Antibody Fv variants against a DUF7662 domain-containing protein

This site on the DUF7662 domain-containing protein from Alphaproteobacteria posed a problem of mixed chemistry: aromatic and proline rings lay beside acidic and basic side chains and a loop of very small residues.

Target sequence: MGKYDPLGGYLRRLKTDSVDLGFAEIERILGAMLPKSAQRPQWWANQIDPQGRHVQTRAWREAGYDAFPEAGAERVRFVRRQV

Starting Fv: VH: EVQLVESGGGLVQPGGSLRLSCAASGFTFSFPVMNWVRQAPGKGLEWVGEILLDGGEETTHYAESVKGRFTISRDDSKNSLYLQMNSLKTEDTAVYYCARAMKPWDNGKWLNSGFAPWGQGTTVTVSS VL: DIVMTQTPLSLSVTPGQPASISCKSSQSALSPGGLTLLNWVLQKPGQSPQRLIYEVSNRDSGVPDRFSGSGSGTDFTLKISRVEAEDVGVYYCMQGYTLPTFGQGTKLEIK

Computed backbone of the complex, before any changes:
């Protein structure tokens, strides 16, 4: 039910260890626009905030991925964490 | 398709100046991280410098060998990248490539996962 | 600066045989988040450089699967399982954890 849950679902269905998604592709997956703050690389940080201020991080971290935004490209690479 | 074409190379005497241009196409929607990389005759590759947006501001970084002598700039309205080279030395003789860097963010730092695409290069010869 | 050391500096290979190129960095290229910024570049005769492999083992688009990269820490390897005539050129490793630096290059030739 959370805004970013569709991204987590998408990532959990992947058969690959990584995927590179543009912001437009992510918005299509979400069914909503990304906030303006997603333009900052810190918005994609992989640390889960104990105060819940970065709810988007849970979507990819709980799916087993880390996010790595790319400079100047409006793209993010999601990489499955190795155990 | 993304294309990069360098121009402006030529013969110049030591102490002289030269301005290289790189015409870019296919980057109309973002600020690609642009770089200059050079290759002296018969030698390997040497990174020269980069220009990127960091927090909304144009930021440049340079190799120590060219710092203070070379300046990277860009003009988004012309989709063009420039390298202004001053106080040229014979060791600056090289083919100069413009190239886009893939730069992921991690823990407060922009990293570099290589250059793609590359231009075809322009030759600079610094000779007395 | 991180110094990248390649061995060998030259290879001569019979078509169909494997080739292996070593790259050692003077210090780690591993980021805190687990990215290893070690990349491979190929420059074919008379051509511009092209990215071959990024972040140790990821083949760039259009790169045949006979090319593979591996390694960790400061020791990295590029392997070509069966060398073809089109593989001739100079191979460079490159680190991108700090300001970019390249190895000296390894020239691959066909016997």

Numbering runs sequentially along each chain. Binder residues are marked HC (heavy chain) or LC (light chain), and unmarked residues belong to the target. All structures, and every gain, loss or neutral effect, were computed rather than measured.

In the starting model, CDR-H3 covered P41 and Q42 in a helix, F68 and P69 in a strand, and E70 and A71 in the following loop. CDR-H1 met A71 and G72, while the LC reached F68 and R77.

Step 1. With HC V33M + P104M present, the binder's hold was predicted to loosen greatly. HC V33 in CDR-H1 had rested against A71, and HC P104 in CDR-H3 had grazed F68, P69 and E70. The variant could not be placed reliably on the target, so contacts could not explain the loss. The starting Fv remained the working design.

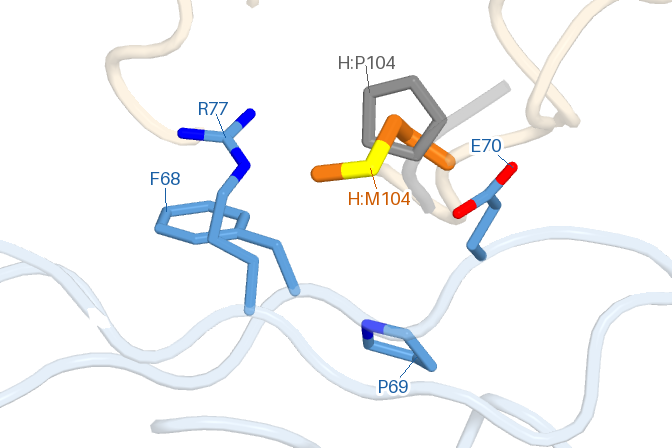
HC P104M overlaid on the earlier pose, with the old side chain gray, the new one orange and target F68, P69, E70 and R77 blue. These views use one predicted model apiece and draw its polar contacts as dashes; some don't hold up in repeat predictions, and the text doesn't count them.

Step 2. The computed interface for HC V33P + P104F was better than that of the working design. HC P33 preserved the contact with A71, while HC F104 lay against F68, E70 and R77, suggesting that its ring filled space that proline had left open. The gain came despite the loss of the HC F31 backbone hydrogen bond to G72 and the HC R100 salt bridge to E70. Neither mutation could be credited alone, and both were carried forward.

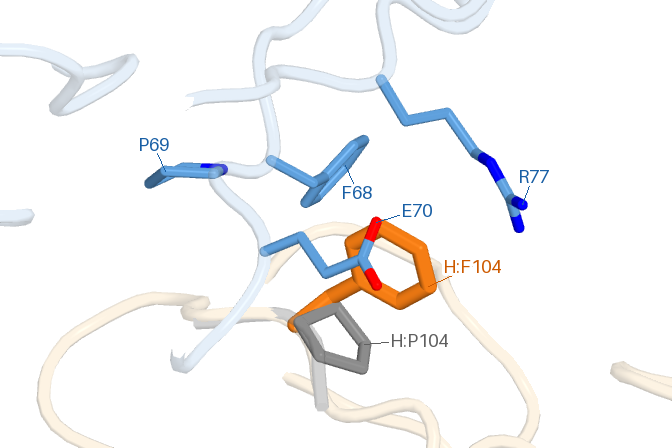
HC P104F with target F68, P69, E70 and R77.

Step 3. The binder with HC W105Y + W110D was expected to bind far less avidly than the working design. In CDR-H3, HC W105 had covered P41, Q42 and P69, and HC W110 had covered P41, E70 and A71. No dependable bound structure emerged for the variant. Shrinking one ring system and replacing the other with a carboxylate probably removed much nonpolar contact, and both tryptophans were kept.

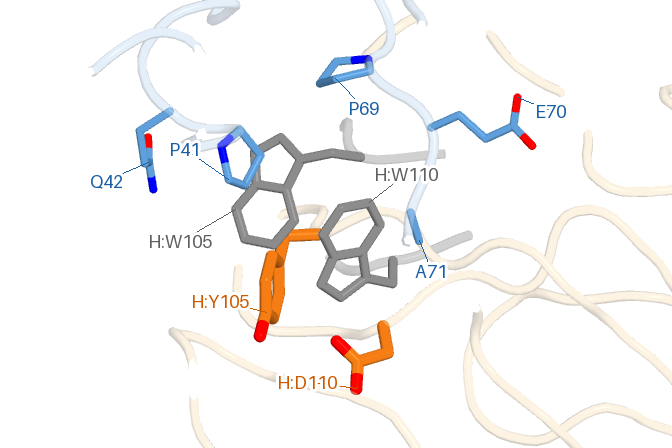
HC W105Y + W110D overlaid on the earlier pose, with target P41, Q42, P69, E70 and A71.

Step 4. LC L35Q underperformed the working design in the predictions. This CDR-L1 leucine had sat against F68, whereas glutamine only brushed F68 and R77. A polar amide was presumably a poorer partner for the phenyl ring, and leucine was retained.

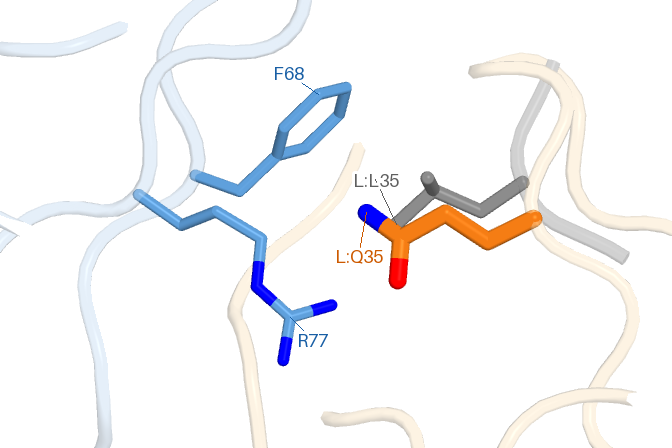
LC L35Q with target F68 and R77.

Step 5. In the presence of HC F31K, modelled binding appeared enhanced. Both residues made only marginal contact with G72 from this CDR-H1 position, so the contacts did not explain the gain. The mutation joined the working design.

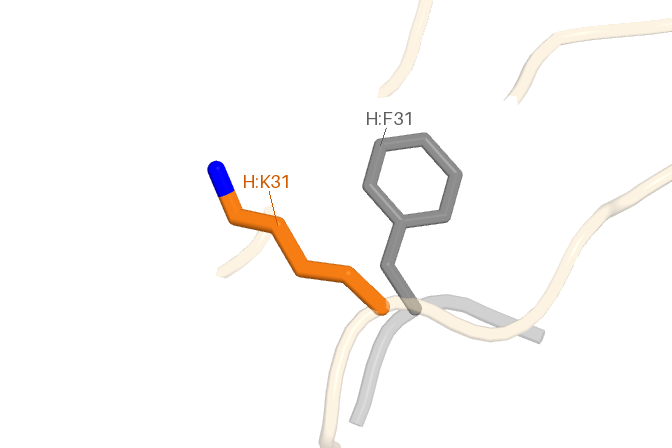
HC F31K, with no target residue near enough to be drawn.

Step 6. With HC P33M, the predicted hold on the target loosened sharply. Methionine still lay against A71, as proline had, but HC S30 lost its hydrogen bond to the G72 backbone. The longer side chain may have crowded CDR-H1 in a space suited to proline or valine, which would also fit step 1. Proline stayed.

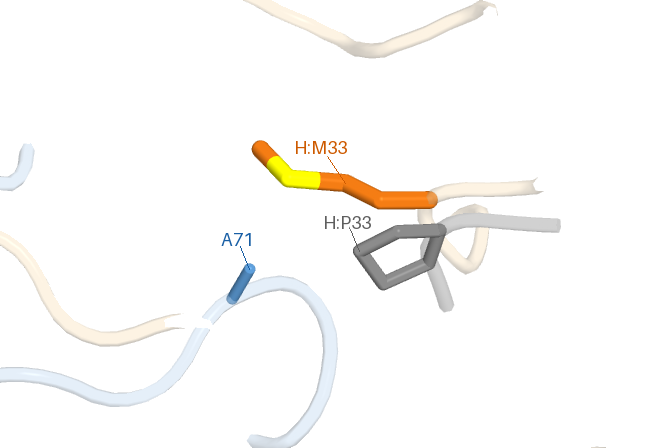
HC P33M with target A71.

Step 7. The computed interface for LC T98S was about equal to that of the working design. Neither threonine nor serine made a lasting target contact from this CDR-L3 position, so the missing methyl group probably mattered little. The mutation was not adopted.

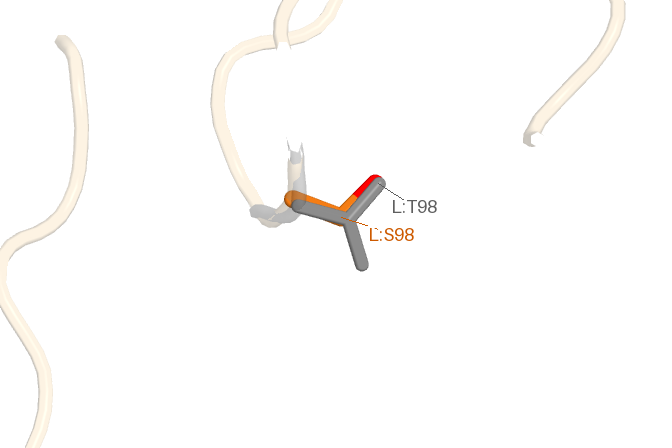
LC T98S, with no target residue close enough to be shown.

Step 8. The binder with HC S30T was expected to bind about as avidly as the working design. Serine had hydrogen-bonded to the G72 backbone, while threonine, despite also bearing a hydroxyl, made no persistent contact. That bond therefore seemed dispensable, and its loss alone was unlikely to explain step 6. The working design kept serine.

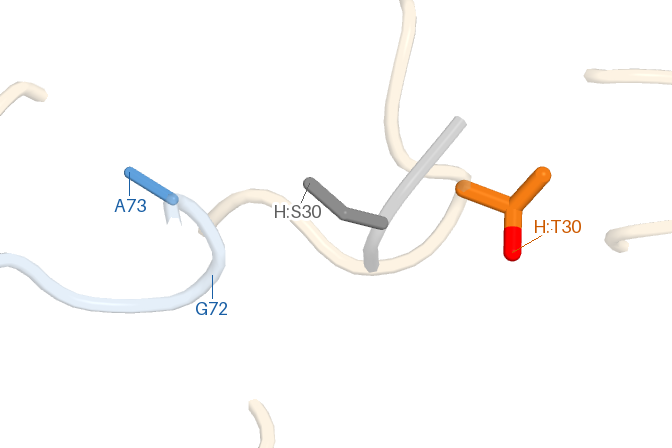
HC S30T with target G72 and A73.

Step 9. HC W105V was predicted to fall far short of the working design. Valine preserved the backbone hydrogen bond with P69 and the contact with P41, but no longer packed against Q42 or P69. HC W110 also lost its contact with P41. The broad indole apparently bridged helix and strand, and perhaps supported the other tryptophan, in a way that a small branched side chain could not. The mutation was discarded.

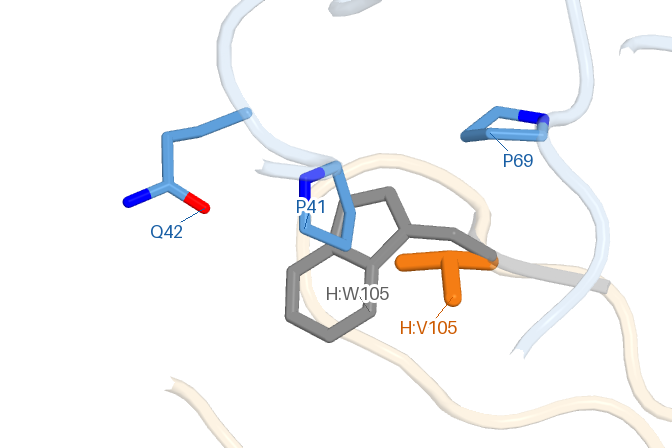
HC W105V with target P41, Q42 and P69.

Step 10. In the presence of HC S30K + LC E55Y, modelled binding appeared greatly diminished. HC K30 merely skimmed G72 where serine had formed a hydrogen bond, and LC Y55 in CDR-L2 only grazed R77 where glutamate had formed a salt bridge. Given step 8, the lost charge pair was the likelier cause, although a penalty from lysine could not be excluded. Neither mutation was kept.

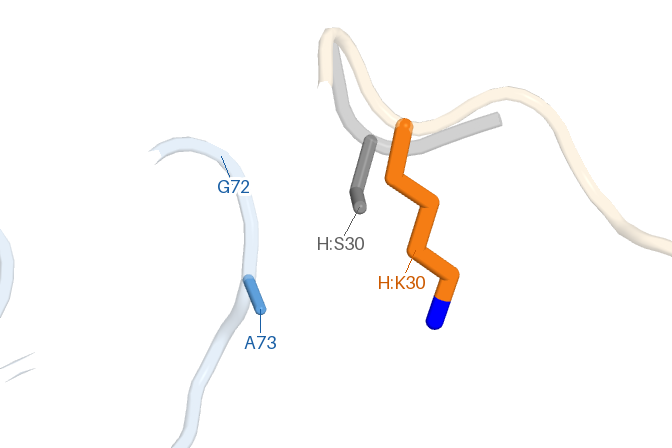
HC S30K with target G72 and A73.

Step 11. With HC W110F in place, the binder's hold was predicted to stay about the same. Tryptophan had lain against P41 and A71 in the working design, and phenylalanine retained only A71. A smaller aromatic ring thus seemed sufficient, but it offered no clear advantage and was not carried forward.

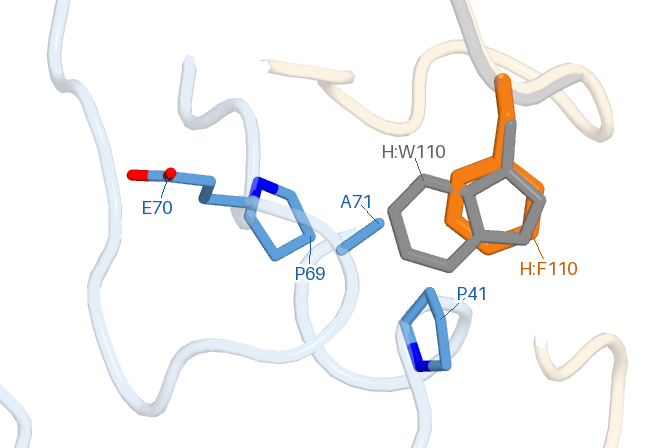
HC W110F with target P41, P69, E70 and A71.

Step 12. The computed interface for LC G33R was worse than that of the working design. Glycine in CDR-L1 had made glancing contact with D66 and F68. Arginine settled against F68 but brought its positive charge near R61, and repulsion may have outweighed the added packing. The loop may also have needed glycine's backbone freedom. Glycine was retained.

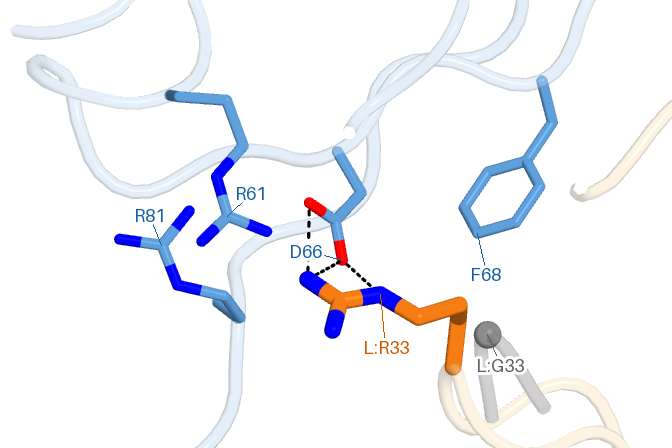
LC G33R with target R61, D66, F68 and R81.

Step 13. The binder with LC G33I + L35I was expected to bind far less avidly than the working design. LC I33 gained packing against F68, which glycine had scarcely reached, but LC I35 gave up leucine's contact with that ring and only brushed R77. As in step 4, weaker predicted binding accompanied the loss of the leucine contact, though bulk at LC position 33 may have contributed. The pair was dropped.

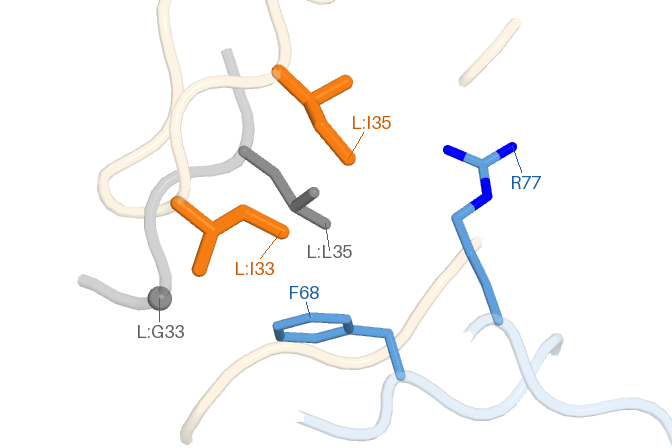
LC G33I + L35I with target F68 and R77.

Step 14. HC P32Q roughly matched the working design in the predictions. This CDR-H1 proline had lightly touched A71 and G72. Glutamine formed a hydrogen bond to the G72 backbone while HC S30 lost its own, so one bond apparently stood in for the other. The working design was unchanged.

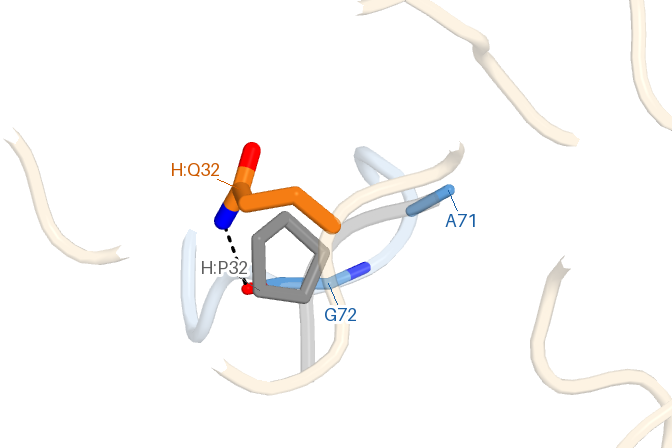
HC P32Q with target A71 and G72.

Step 15. In the presence of HC M102R, modelled binding appeared enhanced. Methionine in CDR-H3 had simply rested against E70, whereas arginine formed salt bridges with both D20 and E70. It also approached R75 and R77, but pairing with two carboxylates seemingly outweighed that repulsion. The mutation was kept.

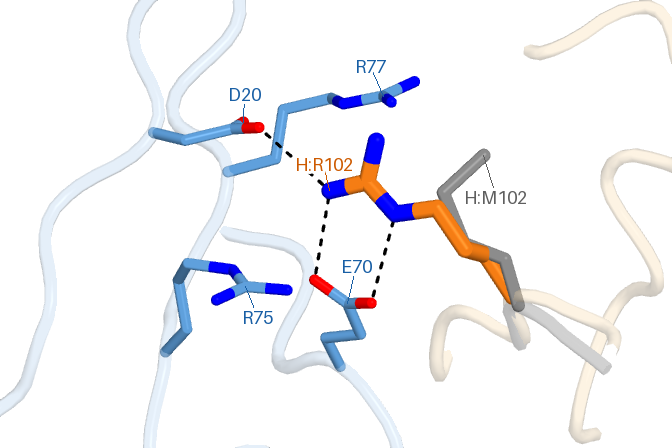
HC M102R with target D20, E70, R75 and R77.

The best design overall carried HC F31K + V33P + M102R + P104F and an unchanged LC. It was predicted to bind far better than the starting Fv, and its interface was modelled with confidence.

Final Fv: VH: EVQLVESGGGLVQPGGSLRLSCAASGFTFSKPPMNWVRQAPGKGLEWVGEILLDGGEETTHYAESVKGRFTISRDDSKNSLYLQMNSLKTEDTAVYYCARARKFWDNGKWLNSGFAPWGQGTTVTVSS VL: DIVMTQTPLSLSVTPGQPASISCKSSQSALSPGGLTLLNWVLQKPGQSPQRLIYEVSNRDSGVPDRFSGSGSGTDFTLKISRVEAEDVGVYYCMQGYTLPTFGQGTKLEIK

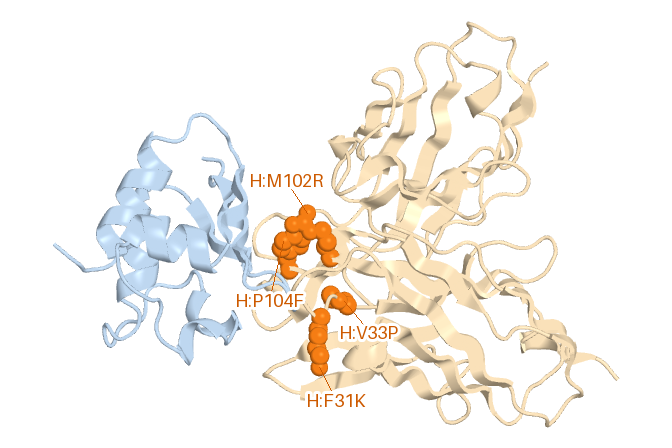
The whole final complex, with the target pale blue, the binder pale orange and side chains that differ from the start as orange spheres.

The predictions favored an aromatic CDR-H3, with tryptophan at HC 105 across P41, Q42 and P69, and tryptophan or phenylalanine at HC 110 against A71. Phenylalanine at HC 104, against F68, E70 and R77, was favored jointly with a compact proline at HC 33 beside A71. Leucine at LC 35 and HC D106 completed the cover of F68, while the backbones of HC K31, HC K103 and HC W105 hydrogen-bonded to G72, A71 and P69, respectively.

Around this core, the predictions favored matched charges: arginine at HC 102 for D20 and E70, and probably glutamate at LC 55 for R77. They also preferred lysine to phenylalanine at HC 31, for reasons that remained unclear. They disfavored methionine at HC 33, a small side chain at HC 105, a polar one at LC 35, and replacement of LC G33 with a large side chain, particularly a positive one near R61.